# A two-helix binding face on a Bacteroidota DinB family protein

The surface covered by this minibinder consists of a leucine-rich helix, the proline-containing loop that follows it, and a second, positively charged loop from later in the chain. It belongs to a DinB family protein from Bacteroidota. All structures and outcomes here were computed, and no affinity was measured.

Target sequence: MKEKILSANARYTAEVEALLNELASLGDERLNRKPADGGWSAIQTLHHLILVEENSIAYIYKKLSFNPQLEKIGLNAWLRSLLLRLSLRSPIKFKAPKSASNELIPERGTLEEISARWQKIRGEWEGFFEKMSPELYDKAAYKHPRAGRLSWLQMIDFFNSHFERHRRQARRAVL

Starting binder sequence: DPEDNQMNLEFAKEMAREIGKVLREFAEKGEKPSKEDAGIFGAMLVVMKILLKRYIKNKAEAEKKSQ

Computed backbone of the complex, before any changes:
């Protein structure tokens, strides 16, 4: 189980790094350009991805400090996670959650700042999984607002699917 | 648990609404979804149907236990 979690997390980190390398040649002016339809710039999109991860690990630390009695993953949560992943691959346009909007996505930024912040949170996730006790492997500490309680693998799959969705959005924004 | 089961209903309803919005956009443009997009919608509808069946079954079972 731990090997699967670490491997899945490392694969996601590699995809994050690949996108950052892809964007490195474009320059910050282009990365901050807002699309004509009024959506997020590439920088804003990447900030959103980072904030979701930062908020998620903060939620987990808080949950583990207050409630050690966690439930196993049920079939409902598994089915909702599958529906979520399918929806993220679809042309459905999601409205940003109020929590992400309330955290004030920076209007502008640099790829250097984004890279440093994303590398930091990816390192925090890796360290968390490396130190995670075996009692937690089959517990559902993370809560997704739509899918509910997720396993660690389902949470990483959500991050990856959510990343893939917004990667397309960031690529469109720089065209 | 009843809150967990209710999430099946609410998420399925949200997804039905969002699929409808996308299909309306295609209709307004006089376009059809790609074969890939249509396949994804089909898979989503199957999962939504399963979630709704589970909602109904689990709610009925919870009502029997409360008798």
């Amino acid at each position: 189980m731990k090997e699967k979690i670490l491997s899945a997390n490392a694969r996601y980190t590699a995809e994050v790094e690949a996108l950052l390398n892809e964007l490195a040649s474009l320059g910050d002016e282009r990365l901050n350009r807002k699309p004509a339809d009024g959506g997020w710039s590439a920088i804003q999109t990447l900030h959103h991805l980072i904030l979701v991860e930062e908020n998620s690990i903060a939620y987990i630390y808080k949950k583990l400090s207050f409630n050690p009695q966690l439930e196993k993953i049920g079939l409902n949560a598994w089915l909702r996670s599958l529906l979520l992943r399918l929806s993220l691959r679809s042309p459905i346009k999601f409205k940003a959650p109020k929590s992400a909007s309330n955290e004030l996505i920076p209007e502008r930024g640099t790829l250097e700042e984004i890279s440093a912040r994303w590398q930091k949170i990816r390192g925090e996730w890796e360290g968390f999984f490396e130190k995670m006790s075996p009692e937690l492997y089959d517990k559902a500490a993370y809560k997704h607002p739509r899918a509910g309680r997720l396993s660690w693998l389902q949470m990483i799959d959500f991050f990856n699917s959510h990343f893939e969705r917004h990667r397309r959005q960031a690529r469109r924004a720089v065209l | 648990d009843p809150e967990d089961n209710q999430m099946n209903l609410e998420f399925a309803k949200e997804m039905a609404r969002e699929i409808g919005k996308v299909l309306r956009e295609f209709a307004e443009k006089g376009e059809k979804p790609s074969k890939e997009d249509a396949g994804i919608f089909g898979a989503m509808l199957v999962v939504m149907k399963i979630l709704l069946k589970r909602y109904i079954k689990n709610k009925a079972e919870a009502e029997k236990k409360s008798q």

In the starting model, the binder's first helix ran from the target's Asn76 and Arg80, past Arg146, to Pro91 and Ile92. Its second helix lay along the target's Leu79, Leu82, Leu83 and Leu86. Each round made substitutions in the best design so far and was compared with it.

## Round 1: Phe11→Tyr + Leu51→Ile

These substitutions were predicted to impair binding severely, and no reliable pose emerged. The binder's Phe11 had sat among the target's Arg80, Leu83, Leu84 and Arg146, with Leu51 against target Leu79 and Arg80. A hydroxyl may be hard to bury there, and isoleucine's branch near the backbone may fit less well.

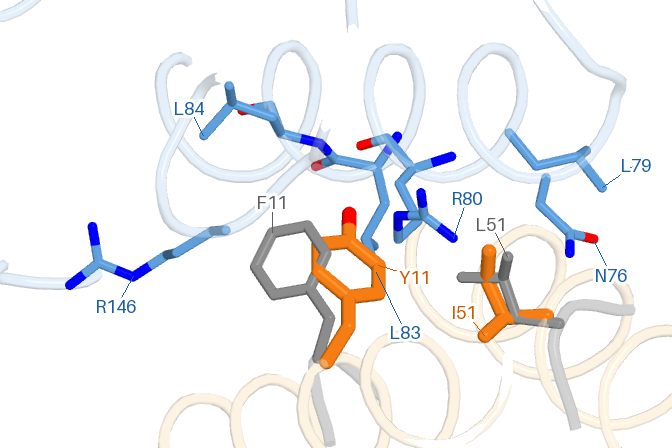
Phe11→Tyr + Leu51→Ile overlaid on the earlier pose near target Leu79, Arg80, Leu83 and Arg146, with old side chains gray, new ones orange and target residues blue. The close-ups each come from a single predicted structure, whose polar contacts are dashed; the text counts only contacts that most of the models share.

## Round 2: Phe11→His + Met44→Pro

Predicted affinity fell sharply, and the binder could not be placed with confidence. Histidine offered a smaller, more polar ring to Phe11's greasy site. The binder's Met44 had touched the target's Leu83, Leu86, Ser87 and Ile92; proline lacks that reach and could also have kinked the second helix.

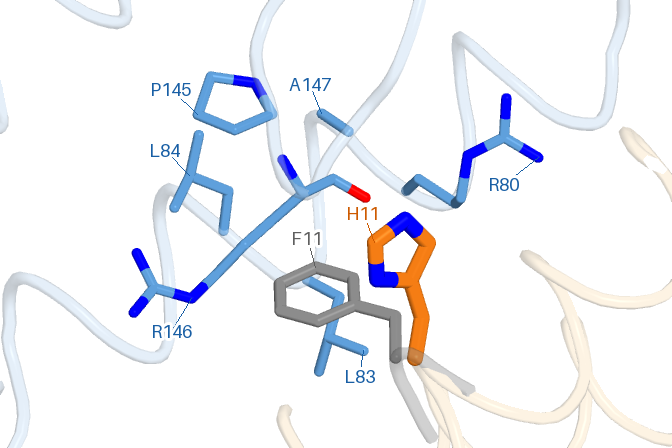
Phe11→His overlaid on the earlier pose, with target Arg80, Leu83, Leu84 and Arg146.

## Round 3: Glu14→Asp + Ala43→Glu

The modelled interface deteriorated greatly, leaving no dependable pose. The binder's Glu14 had formed a salt bridge with target Arg146, which the shorter aspartate might not reach. Ala43 had rested on target Leu86, probably a poor neighbour for a carboxylate.

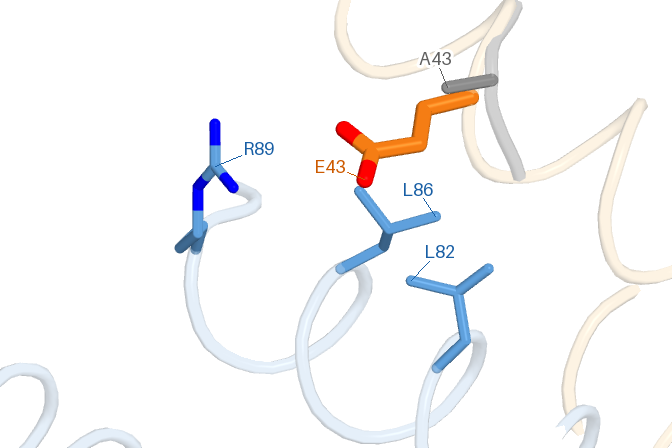
Ala43→Glu overlaid on the earlier pose, with target Leu82, Leu86 and Arg89.

## Round 4: Met7→Leu + Glu18→Val

This pair was predicted to diminish binding greatly, and the pose became uncertain. The binder's Met7 had lain against the target's Arg80 and Gly148, and Glu18 against target Ile92. Both replacements are shorter, so lost reach is plausible, as is valine's weaker preference for helices.

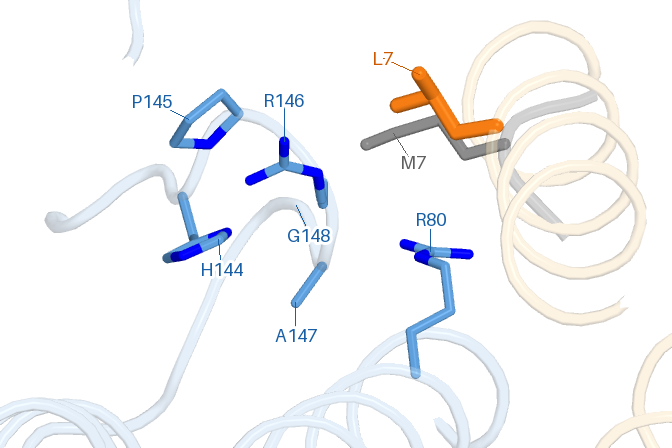
Met7→Leu overlaid on the earlier pose, with target Arg80, Arg146 and Gly148.

## Round 5: Met15→Tyr + Leu51→Glu

Predicted affinity dropped steeply, with no trustworthy pose. The binder's Met15 had touched the target's Leu83 and Phe94, where a rigid ring may have fitted awkwardly. Glutamate at 51 could in principle pair with target Arg80, but it would also bring charge against the nonpolar target Leu79.

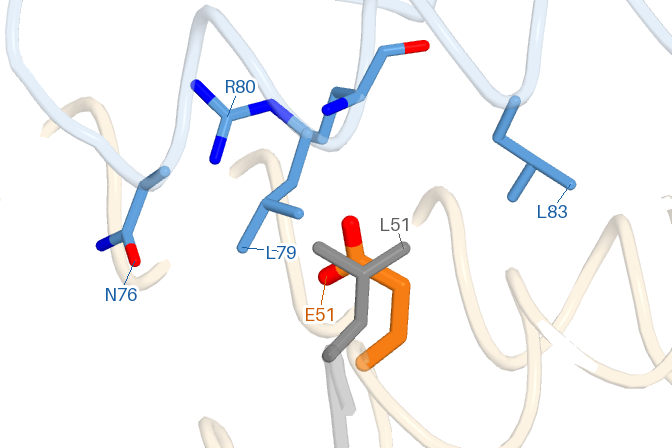
Leu51→Glu overlaid on the earlier pose, with target Leu79, Arg80 and Leu83.

## Round 6: Lys49→Arg + Ile50→Leu

The modelled interface improved, and both substitutions were carried forward. Binder position 49 had no persistent target contact before or after, and Leu50 met target Leu79 just as isoleucine had. Elsewhere, the binder's Ile40 gained contact with target Leu86, and Val47 with target Leu79. Leucine suits helices better than isoleucine and may have helped seat the second helix, though neither substitution was tested alone.

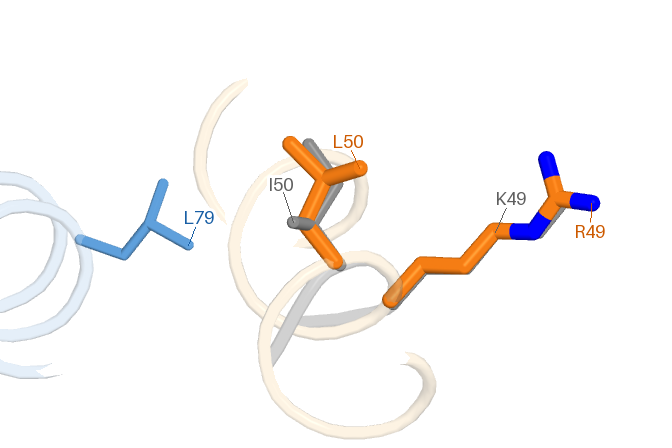
Lys49→Arg + Ile50→Leu, with target Leu79.

## Round 7: Asn8→Tyr + Phe11→Arg

These changes were predicted to impair binding heavily, and the pose was unreliable. The binder's Asn8 had hydrogen-bonded to the target's Asn76 and Arg80, a geometry that tyrosine is unlikely to reproduce. Arginine at 11 would put positive charge between target Arg80 and Arg146, probably inviting repulsion.

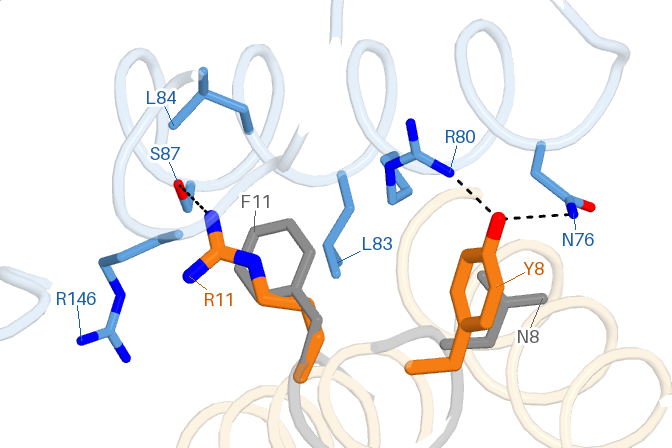
Asn8→Tyr + Phe11→Arg, with target Asn76, Arg80, Leu83 and Arg146.

## Round 8: Val22→Ala + Glu31→Ile

Predicted affinity fell a long way. The binder's Val22 had covered the target's Pro91 and Ile92, whereas alanine only grazed Ile92. Loop position 31 made no lasting target contact in either form. The binder's Ile40 lost target Leu86, although its Met15 gained contact with target Phe94 and its Glu36 a salt bridge with target Arg89. Thinner nonpolar coverage may have outweighed those gains.

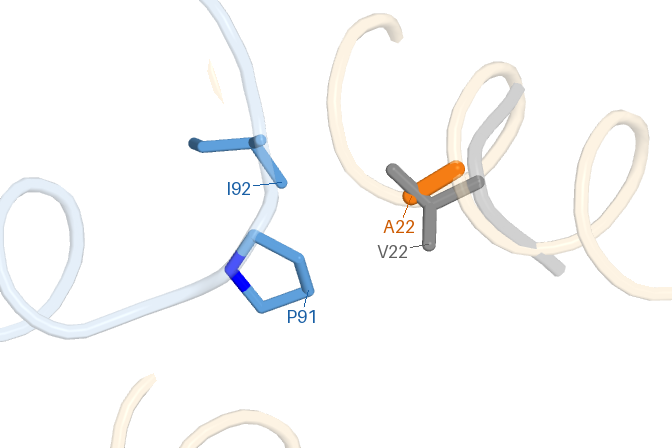
Val22→Ala, with target Pro91 and Ile92.

## Round 9: Asp4→Tyr + Met7→Gln

The modelled interface deteriorated badly, and no convincing pose remained. The binder's Asp4 had hydrogen-bonded to target Asn76 and held target Arg80 through a salt bridge and a backbone hydrogen bond. Tyrosine cannot supply that charge, and glutamine may have packed less well than Met7 against target Arg80 and Gly148.

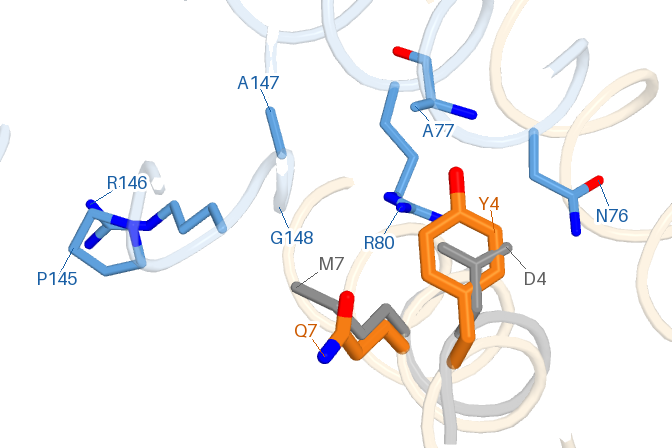
Asp4→Tyr + Met7→Gln overlaid on the earlier pose, with target Asn76, Arg80 and Gly148.

## Round 10: Asp4→Asn + Phe11→Arg

Binding was predicted to diminish drastically, again without a credible pose. Asparagine kept Asp4's shape but removed the charge facing target Arg80, while arginine replaced Phe11's ring with a like charge. Both changes plausibly made that target arginine harder to accommodate.

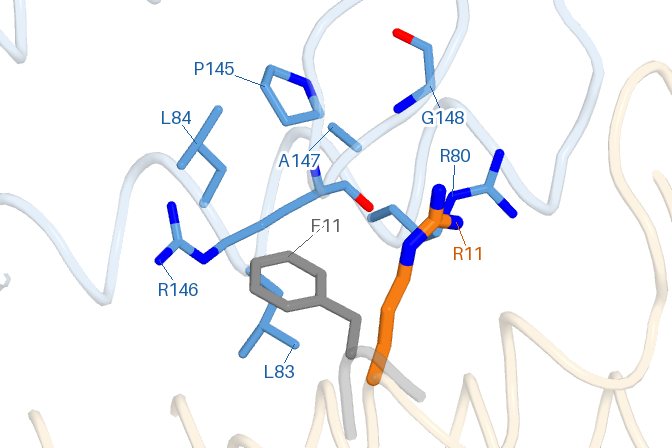
Phe11→Arg overlaid on the earlier pose, with target Arg80, Leu83, Leu84 and Arg146.

## Round 11: Glu14→Gln + Met48→Phe

Predicted affinity fell. The binder's Gln14 merely brushed target Arg146, without the former salt bridge, and Phe48 did not keep methionine's contact with target Leu83. Its Leu51 also lost target Arg80. New contacts from binder Phe11 to target Ala147 and binder Met15 to target Phe94 apparently did not compensate.

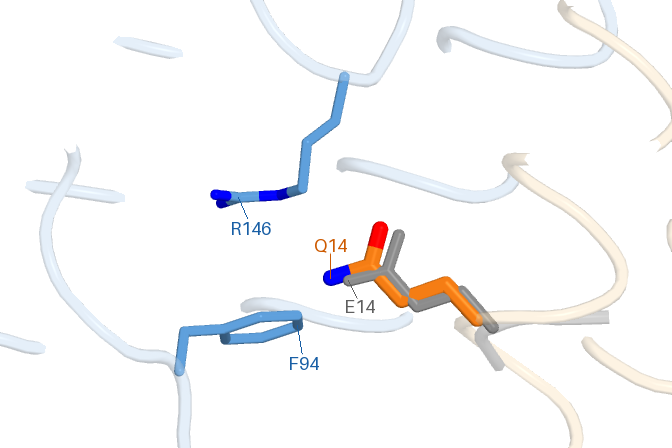
Glu14→Gln, with target Phe94 and Arg146.

## Round 12: Asp4→Asn + Leu51→Arg

This combination was predicted to impair binding severely and gave no settled pose. It removed the binder's negative charge at one side of target Arg80 and added a positive one where Leu51 had touched both that arginine and target Leu79. Poorer electrostatics and lost nonpolar packing are both reasonable explanations.

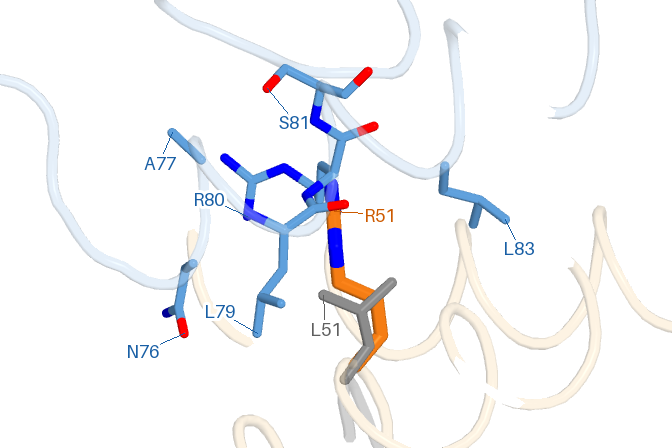
Leu51→Arg overlaid on the earlier pose, with target Leu79, Arg80 and Leu83.

## Round 13: Met7→Glu + Val22→Ala

The modelled interface deteriorated. The binder's Glu7 lost target Gly148 but still lay against target Arg80, adding a salt bridge to it and a hydrogen bond to the backbone of target Arg149. Ala22 had no stable target contact, although binder Phe26 now reached target Pro91. Both variants with Ala22 fared worse, which suggests that valine's bulk mattered, but neither isolated it.

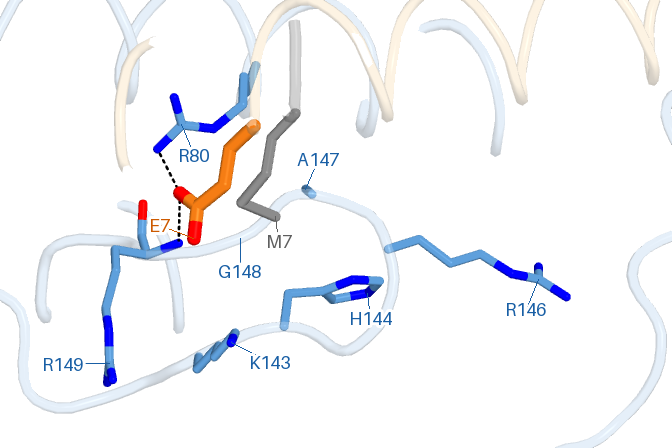
Met7→Glu, with target Arg80, Gly148 and Arg149.

## Round 14: Asn5→Arg + Val47→Glu

Predicted affinity plunged, and the binder's placement was uncertain. Its Asn5 had only skimmed target Asn76, whereas Val47 had nestled among the target's Leu79, Leu82 and Leu83. Burying a carboxylate among leucines seems the likelier problem.

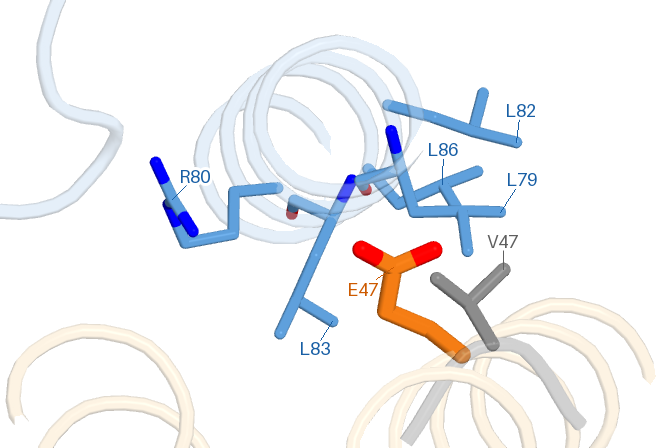
Val47→Glu overlaid on the earlier pose, with target Leu79, Leu82 and Leu83.

## Round 15: Asp4→Glu + Phe41→Leu

The pair was predicted to diminish binding. The binder's Glu4 kept the hydrogen bond to target Asn76 and the salt bridge to target Arg80, but lost the backbone hydrogen bond and approached the like-charged target Glu71. Phe41 had covered the target's Pro91 and Ile92, while leucine only grazed Ser90 and Pro91. Either a longer acid or the missing ring could account for the decline.

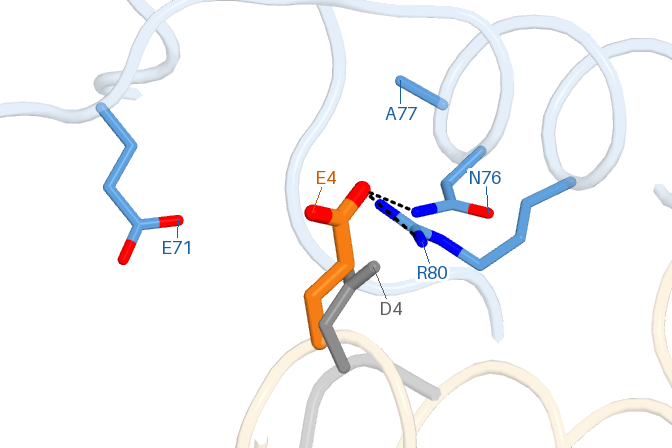
Asp4→Glu, with target Glu71, Asn76 and Arg80.

## Round 16: Met15→Trp + Glu36→Tyr

Predicted affinity declined. The binder's Met15 had by now been touching only target Leu83, and tryptophan extended this to the target's Ser87, Ile92, Phe94 and Arg146. Binder position 36 remained in marginal contact with target Arg89. The contacts do not explain this result: broader coverage did not yield a better prediction.

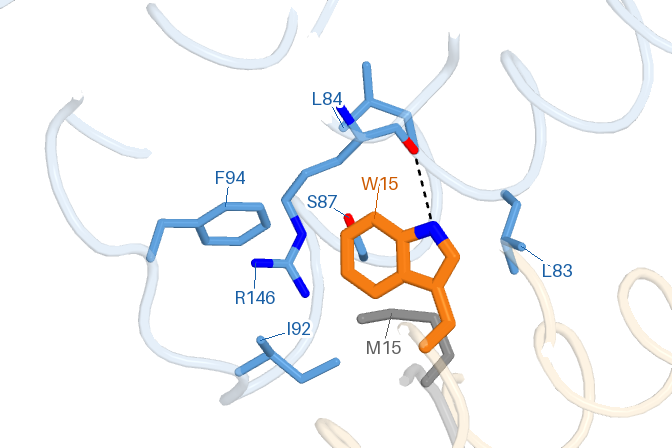
Met15→Trp, with target Leu83, Ser87, Ile92, Phe94 and Arg146.

## Round 17: Met44→Tyr + Val47→Ala

The modelled interface deteriorated sharply, with no secure pose. Tyrosine may have been too rigid for the space that the binder's Met44 filled among the target's Leu83, Leu86, Ser87 and Ile92. Alanine probably left a gap where Val47 had met the target's leucines.

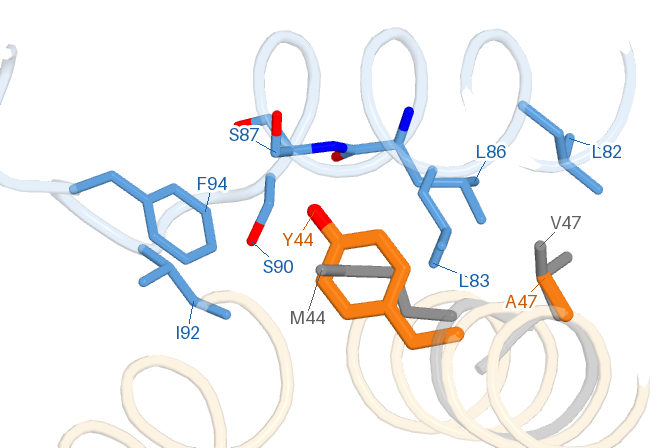
Met44→Tyr + Val47→Ala, with target Leu82, Leu83, Leu86, Ser87 and Ile92.

## Round 18: Met7→Phe + Lys53→Leu

These substitutions were predicted to boost binding greatly, and both were kept. The binder's Phe7 retained methionine's contacts with target Arg80 and Gly148 and added target Lys143 and Arg146. Binder Glu3 gained a salt bridge with target Lys143, and Phe11 reached target Ala147. A flat ring can lie favorably against basic side chains, which may explain the gain. Leu53, like the lysine before it, made no sustained target contact, but an indirect contribution cannot be excluded.

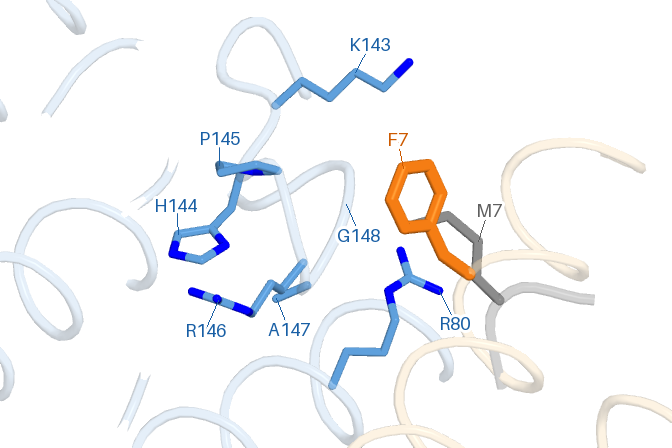
Met7→Phe, with target Arg80, Lys143, Arg146 and Gly148.

## The final design: Met7→Phe + Lys49→Arg + Ile50→Leu + Lys53→Leu

The round 18 design was the best overall, with a confidently modelled interface and predicted binding far better than the start's.

Final binder sequence: DPEDNQFNLEFAKEMAREIGKVLREFAEKGEKPSKEDAGIFGAMLVVMRLLLLRYIKNKAEAEKKSQ

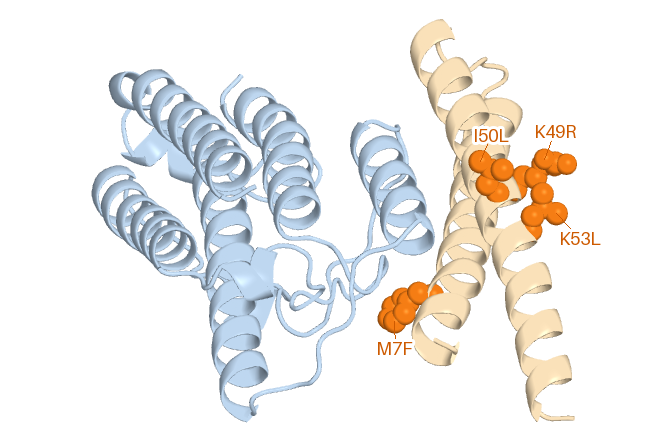
The final complex, with the target pale blue, the binder pale orange and side chains that differ from the start as orange spheres.

## What this target wants from a binder

Since substitutions came in pairs, preferences at single positions are inferences. On the first helix, the predictions favor phenylalanines at binder positions 7 and 11, between the target's Arg80 and Arg146. They favor polar partners around those rings: a short acid at 4 and asparagine at 8 for target Asn76 and Arg80, and glutamate at 14 for target Arg146.

Along the target's leucine-rich helix, the predictions favor aliphatic side chains: the binder's Met15, Ala43, Met44, Val47, Met48, Leu50 and Leu51. The target's Pro91 and Ile92 appear best covered by side chains with the bulk of the binder's Val22 and Phe41.

The predictions argue against charge facing the target's leucines, positive charge near its Arg80, polar replacements at binder position 11, and proline within the second helix. They also discourage aromatic rings at binder positions 15, 44 and 48, even where a larger side chain would touch more of the target.